# Mutating a nanobody against a thioredoxin family protein

The target was a thioredoxin family protein from Burkholderiaceae.

Target sequence: MKHLKPQARENTVLKMLLKGFFLLTFLGASASAFAGTQPYNKAQFDGALAHGKPVVIWFHASWCPTCRAQQPAVDRLATSSEMKDVTVFVADFDKETALEKALRVAQQSTFVVFRGGREVARSTGETDEQAIRATWGKAL

Starting nanobody, numbered sequentially and not by an antibody scheme: QVQLVESGGGLVQAEGSLRLSCLVSGDISSIYAMGWYRQAPGKQREFVARIDDDGDTDYADSVRGRFTISKDNSKKTLYLQMGSLQPEDTAVYYCRLGSHRSYWGQGTQVTVSS

A model of the two together, with the target as the first chain:
Amino acid sequence: MKHLKPQARENTVLKMLLKGFFLLTFLGASASAFAGTQPYNKAQFDGALAHGKPVVIWFHASWCPTCRAQQPAVDRLATSSEMKDVTVFVADFDKETALEKALRVAQQSTFVVFRGGREVARSTGETDEQAIRATWGKAL
Amino acid sequence: QVQLVESGGGLVQAEGSLRLSCLVSGDISSIYAMGWYRQAPGKQREFVARIDDDGDTDYADSVRGRFTISKDNSKKTLYLQMGSLQPEDTAVYYCRLGSHRSYWGQGTQVTVSS
Repeated sequence: MKHLKPQARENTVLKMLLKGFFLLTFLGASASAFAGTQPYNKAQFDGALAHGKPVVIWFHASWCPTCRAQQPAVDRLATSSEMKDVTVFVADFDKETALEKALRVAQQSTFVVFRGGREVARSTGETDEQAIRATWGKAL
Repeated sequence: QVQLVESGGGLVQAEGSLRLSCLVSGDISSIYAMGWYRQAPGKQREFVARIDDDGDTDYADSVRGRFTISKDNSKKTLYLQMGSLQPEDTAVYYCRLGSHRSYWGQGTQVTVSS
């Protein structure tokens, strides 16, 4: 009566917790849907267009006051339920020179909008959220 | 290692002409385009003209027909011929080179007096 062996109970609970934790971790490690904006990546952009996904490209420069004025609207729209299916790329205007040539983008603060693999709208220098929403909405 | 040096700016009367030059130095690979931008007091930097590696050109509507962009690859020089200048053309003019990244010059002042 003096030699209780609690080890079996601890091991059973630990194994069940490890299986639950491993399963939860495995499911949690699955690919996550991106929300908001992401850095422009050519392979991801090409893939999004090939699958007919709605895409917006924002040509942004850190030295651009208009781009700073656009930021609040971009942040709200990119995380809105209205735009949840739109992939928003941020293209660094100073780095993405090949993309700028391909799309004939000459100026920072430009949005280029794609639907079904085709450009359907663009704007440059627009800071009004309602106008930006109307432009991005063409992707849907 | 890439440097762009603008020259040819100055004071000119309305309806006058200037020619800007941009000398490119350093090792330059994969040039996609070269261009001119300008920044007037109280405004943001704006596009003026572009010439791509194929020689195709594009202009802002405000300067189309008055300005001509050109390049001389043997001299590594970009030009902007500016005619029929107006006070609204007063700005600092910047040369831009689009390669694996953008390079900018320091700018040259153009002032058009009435």

All structures and binding outcomes described here were produced by a model, and none was measured.

1. The H100F+R101P candidate was compared with the starting design, and its predicted binding was judged far worse. Both residues lay in the binder's CDR3 loop, where H100 had grazed target K95 and T97, and R101 had grazed these and target D94. The mutant could not be placed on the target with confidence. Proline restricts the backbone and may have distorted the loop, but its effect could not be separated from that of the phenylalanine. Neither mutation was kept.

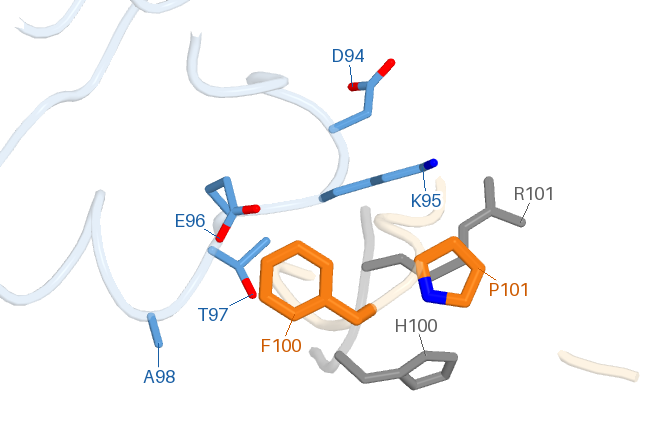
H100F+R101P laid onto the earlier design's pose, with old side chains in gray, new ones in orange and target D94, K95, E96, T97 and A98 in blue. These views use one predicted model apiece and draw its polar contacts as dashes; some don't hold up in repeat predictions, and the text doesn't count them.

2. With R101Y in place, the binder was predicted to underperform the starting design. An aromatic ring replaced the flexible, charged side chain that had brushed target D94, K95 and T97, and no reliable binding pose emerged. Such light contacts did not readily explain the loss, so the arginine may have mattered for the shape or charge of CDR3. It was retained.

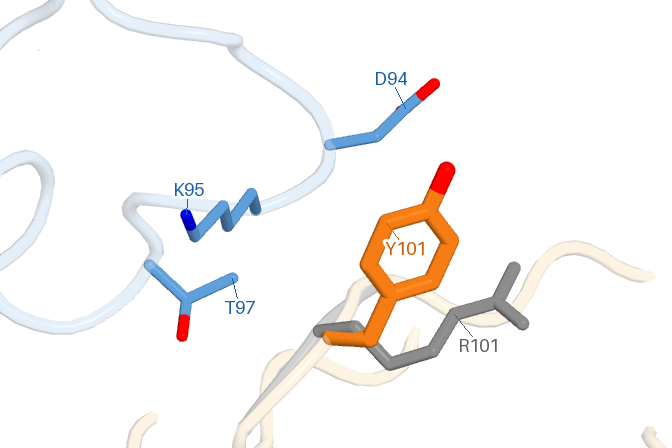
R101Y beside target D94, K95 and T97.

3. Computationally, the binder carrying Y32S+G98F bound comparably to the starting design. In CDR1, Y32 had rested against target T97 and A98, whereas the small serine made no lasting contact. In CDR3, phenylalanine packed against target T97, which glycine had scarcely reached. Binder R50 also ceased to sit close to the like charge of target R104. A gain in one loop may have offset a loss in the other, and the pair was not adopted.

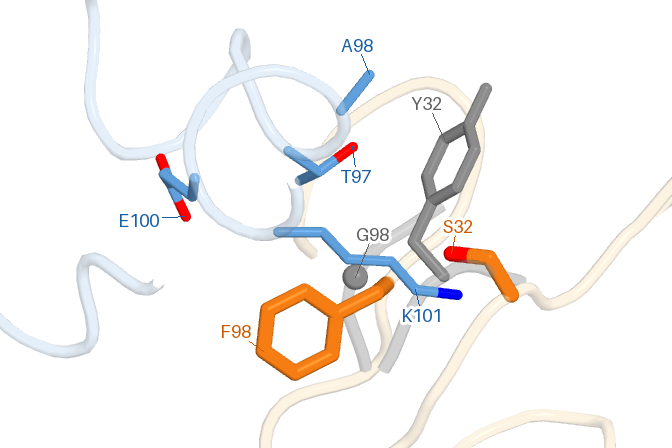
Y32S+G98F with target T97, A98, E100 and K101.

4. The mutation modeled next was S102D, and it appeared to impair binding severely. In CDR3, S102 had fitted closely against target D94, making a backbone-to-backbone hydrogen bond and a further bond to that residue's backbone. With aspartate, the model found no dependable pose. A negative charge placed directly beside an acidic target residue was a plausible cause, and the serine stayed.

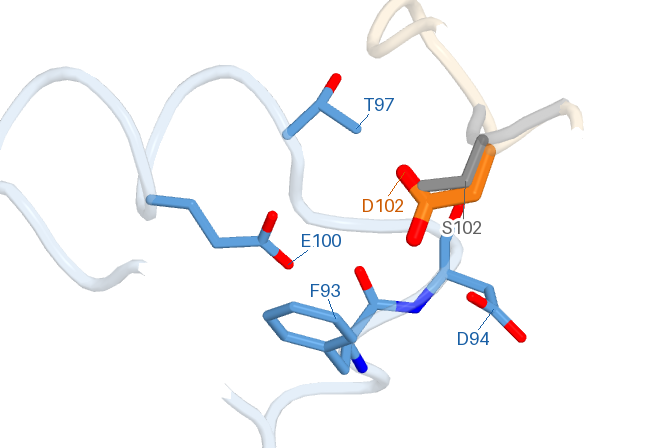
S102D laid onto the earlier design's pose, near target F93, D94, T97 and E100.

5. The S99G candidate was assessed against the starting design, and its computed binding was worse. This CDR3 residue bonded to target T97 through its backbone, and glycine preserved that hydrogen bond, so the contacts did not account for the result. Glycine may have loosened the loop and made it more costly to order on the target. The mutation was dropped.

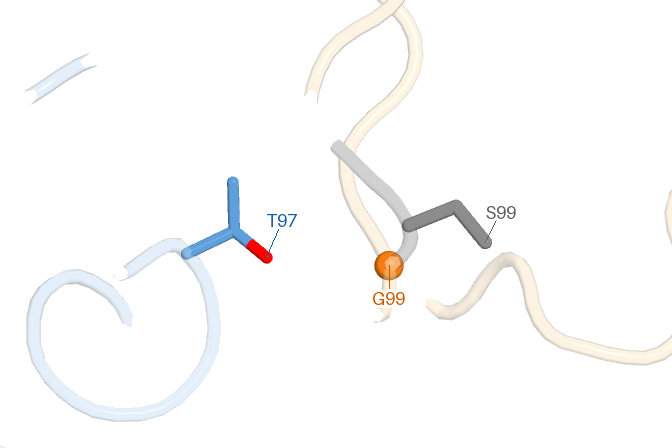
S99G next to target T97.

6. With Y32F in place, the binder fell short of the starting design in the prediction. Only a hydroxyl group was removed from the CDR1 ring that had lain against target T97 and A98, yet the pose became uncertain. No hydrogen bond to the target had been assigned to that hydroxyl, which left the loss unexplained. Tyrosine was kept.

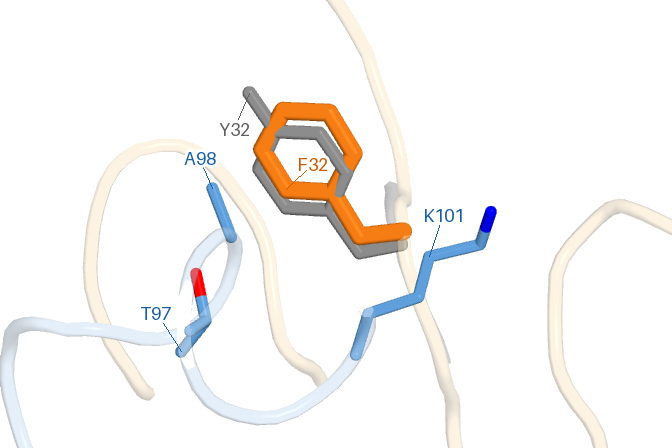
Y32F with target T97, A98 and K101.

7. In the calculation, the binder carrying Y32F+S102T bound much less favorably than the starting design. Binder Y32 had covered target T97 and A98, and binder S102 had bonded to target D94, but the mutant gave no trustworthy pose from which to read new contacts. The loss exceeded that of Y32F alone, suggesting that threonine's extra methyl group was an added burden in this background. Both mutations were discarded.

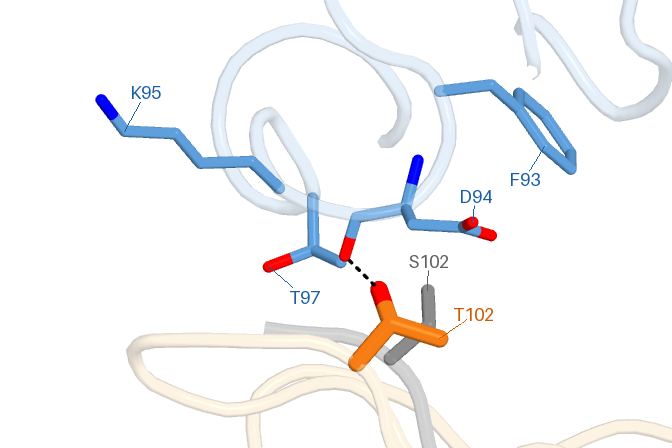
S102T among target F93, D94, K95 and T97.

8. The pair modeled here was Y32F+D53F, and it appeared to weaken binding greatly. Besides altering the ring next to target T97 and A98, it removed the CDR2 carboxylate that had formed a salt bridge with target K101. The complex could not be modeled confidently. The further decline relative to Y32F alone could have reflected either the missing charge or the bulk of phenylalanine at binder position 53. The starting design remained the best design so far.

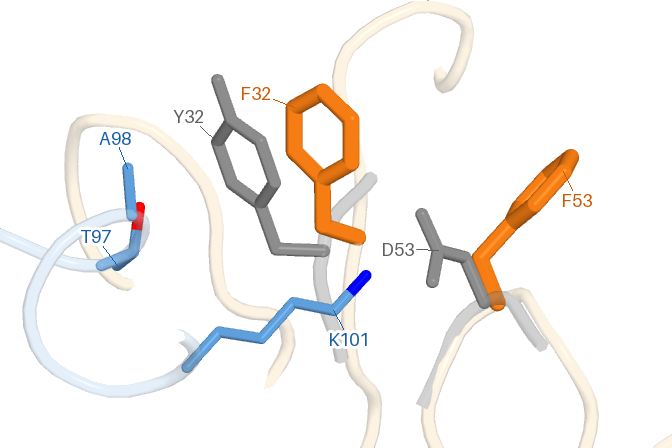
Y32F+D53F laid onto the earlier design's pose, with target T97, A98 and K101.

9. The G98M candidate was compared with the starting design, and its predicted binding was judged far better. Glycine at this CDR3 position had hardly met target T97, whereas methionine packed against it. A flexible, nonpolar side chain probably filled space that glycine had left empty. Phenylalanine had reached the same threonine in candidate 3, but the accompanying Y32S prevented a direct comparison of the two side chains. G98M was carried forward.

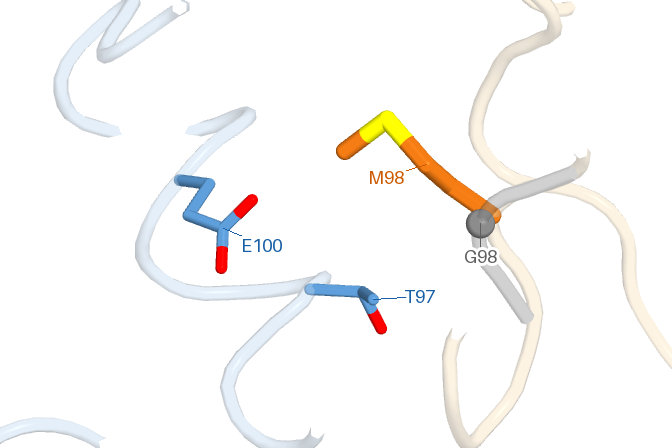
G98M beside target T97 and E100.

10. With D52W+H100D added, the binder was predicted to outperform the best design so far. In CDR2, D52 had formed a salt bridge with target R104, and tryptophan instead lay against target K101 and R104, whose long side chains suit a broad aromatic ring. Binder D56 took over the pairing with target R104, and binder R50 gained packing against target A106. In CDR3, D100 only skimmed target K95 and T97, as histidine had. The contacts pointed toward the tryptophan, but neither mutation was tested alone. Both were kept alongside G98M.

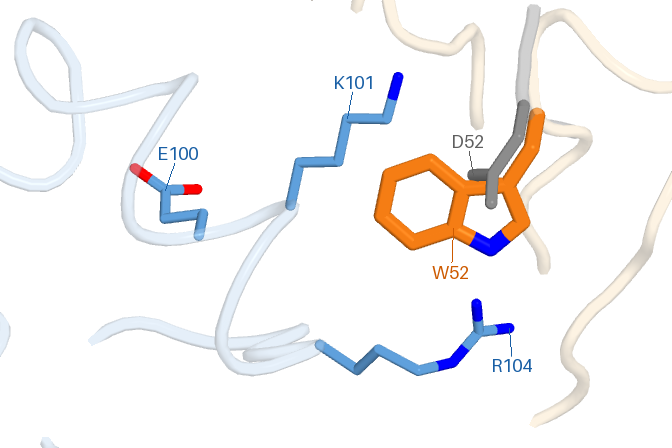
D52W with target E100, K101 and R104.

11. Computationally, the binder carrying Y32F+S102T on this new background bound comparably to the best design so far. Binder F32 lay against target T97, A98 and K101 just as tyrosine did, and binder T102 preserved serine's packing and hydrogen bonds with target D94. The same pair had been very damaging in candidate 7, so the intervening mutations may have made the interface more tolerant of small changes. It offered no advantage and was not adopted.

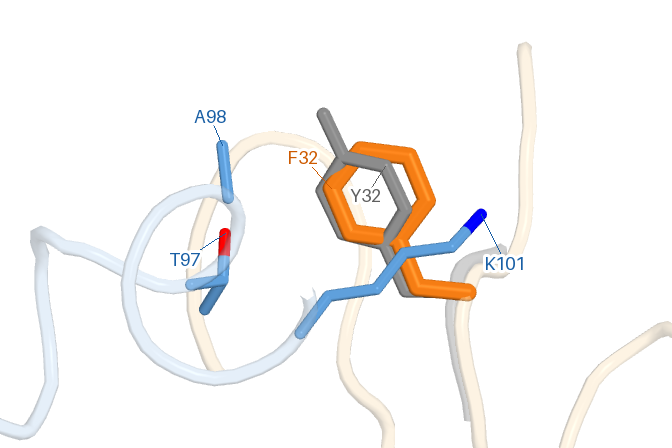
Y32F near target T97, A98 and K101.

12. The mutation modeled in this case was D58Y, and it appeared to impair binding sharply. The CDR2 aspartate had made a salt bridge with target R104, and tyrosine exchanged this for packing against target A106. Binder F47 gained packing with target Q107, and binder R50 a hydrogen bond to the backbone of target A106. Binder Q44 shifted from target T66 to P65 and lost its bond to target Q108. The new contacts apparently did not make up for the lost charge pair and the accompanying rearrangement, and D58 stayed.

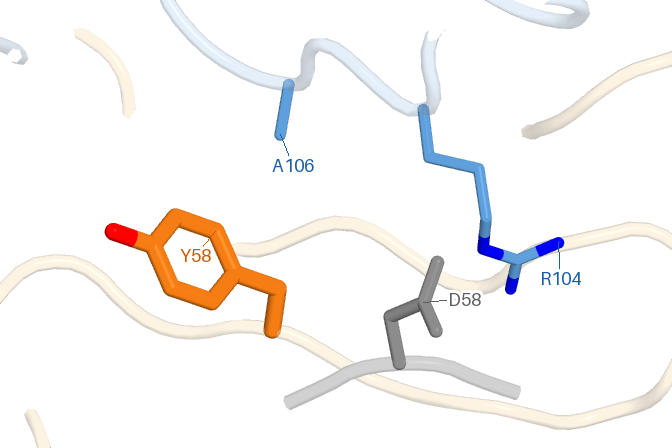
D58Y with target R104 and A106.

13. The D56Y+S99D candidate was weighed against the best design so far, and its computed binding was far worse. In CDR2, tyrosine replaced the salt bridge from D56 to target R104 with simple packing. In CDR3, D99 maintained the backbone hydrogen bond to target T97 but placed a second negative charge next to binder D100. Either the lost charge pair or the replacement of serine, already costly in candidate 5, could have been responsible. Neither mutation was retained.

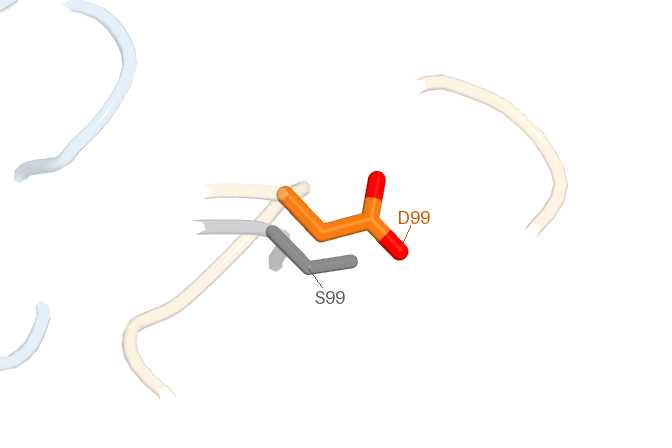
S99D, with no target residue close enough to be drawn.

14. With D54E+D58E in place, the binder outperformed the best design so far in the prediction. Each mutation lengthened an acidic CDR2 side chain by one methylene group. Binder E58 kept the salt bridge with target R104, and binder E54 just reached target K101, where aspartate had made no steady contact. The salt bridge from binder D53 to target K101 disappeared, so that pairing was evidently dispensable here. Longer reach may have eased the approach to the target's basic residues, although the contacts did not clearly explain the gain or assign it to one mutation. Both were carried forward.

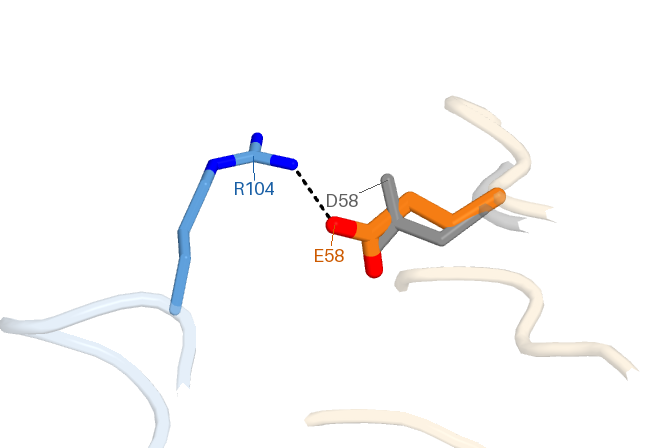
D58E beside target R104.

15. In the calculation, the binder carrying R96W bound much less favorably than the best design so far. In CDR3, R96 had packed against target F93, hydrogen-bonded to its backbone and formed a salt bridge with target E100. Tryptophan retained only a glancing contact with F93. Binder Y32 also lost its packing with target T97 and A98, as did the binder's framework residue Y37 with target F93. A rigid, neutral ring seemed unable to reproduce arginine's combination of reach, charge and hydrogen bonding, and the mutation was rejected.

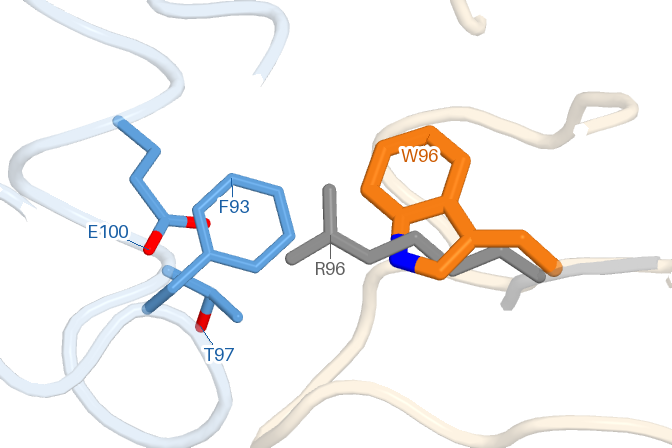
R96W with target F93, T97 and E100.

16. The pair modeled next was E58G+R101P, and it appeared to damage binding severely. Glycine removed the CDR2 carboxylate paired with target R104, while proline replaced a CDR3 arginine that had lightly touched target D94 and T97. No convincing pose remained. Both the loss of charge at binder position 58 and proline at binder position 101 had featured in earlier large declines, so either could have contributed. Neither was kept.

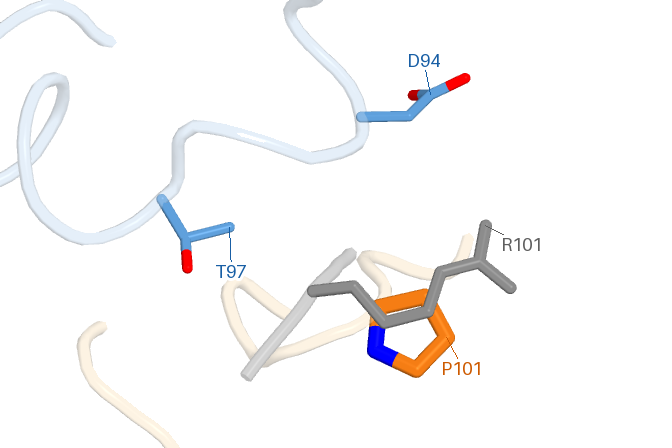
R101P near target D94 and T97.

17. The R50K candidate was compared with the best design so far, and its predicted binding was judged far worse. In CDR2, R50 had hydrogen-bonded to the backbone of target V105 and packed against target A106. Lysine made only slight contact with either, and binder S102 lost a hydrogen bond to target D94. Since the positive charge was conserved, the position probably depended on arginine's greater length and its flat guanidinium group. R50 was retained.

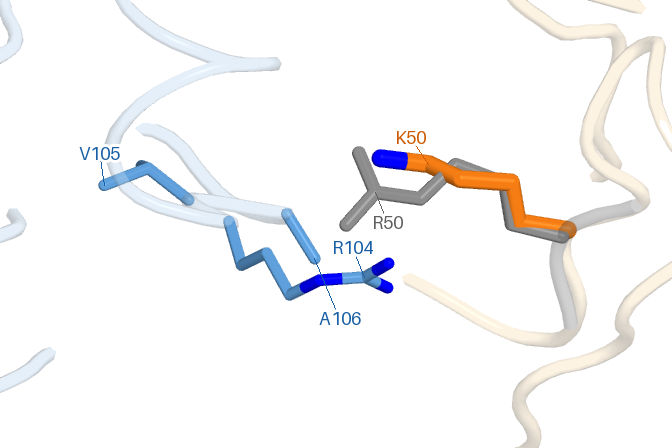
R50K with target R104, V105 and A106.

The best design overall was candidate 14, which carried D52W+D54E+D58E+G98M+H100D. It was predicted to bind far better than the starting nanobody, and its interface was modeled with confidence.

Final sequence: QVQLVESGGGLVQAEGSLRLSCLVSGDISSIYAMGWYRQAPGKQREFVARIWDEGDTEYADSVRGRFTISKDNSKKTLYLQMGSLQPEDTAVYYCRLMSDRSYWGQGTQVTVSS

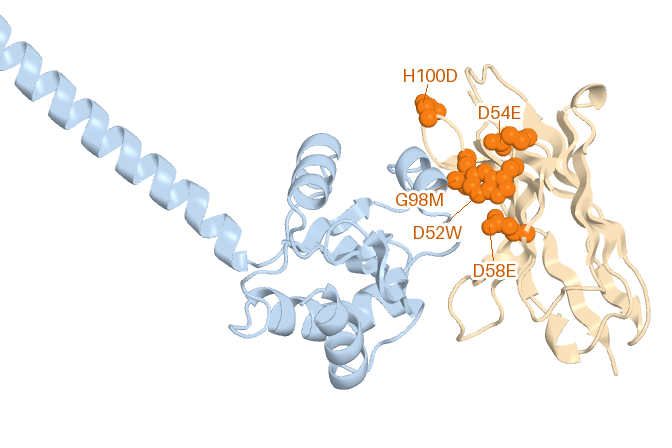
The whole final complex, with the target in pale blue, the binder in pale orange and the side chains that differ from the start as orange spheres.

Along the target's stretch from F93 to E100, the predictions favored a closely fitting CDR3. Binder position 96 called for arginine to engage target F93 and E100, and methionine at position 98, packed against target T97, gave the only gain traced to a single mutation. Serine suited binder positions 99 and 102, whose backbones bonded to target T97 and D94, while tyrosine at CDR1 position 32 covered the neighboring helix.

Along target K101 to A106, the predictions favored a CDR2 that combined packing with complementary charge: tryptophan at binder position 52, an acid at 58 to pair with target R104, and arginine at 50 to reach the target's backbone. The binder's W52, E54, E58 and D100 all arrived in paired mutations, so their separate contributions remained uncertain. Its framework residues Y37, Q44, R45, F47 and W104 completed the interface around target W63, T66, F93, D94 and A106 to S109, but were never varied.

The predictions disfavored replacing binder R50 or R96, removing the acid at position 58, and introducing aspartate at 102, glycine at 99 or tyrosine at 101. Pairs containing R101P, D53F or D56Y also fared badly. Even the conservative Y32F+S102T was tolerated only after the modeled interface had been strengthened elsewhere.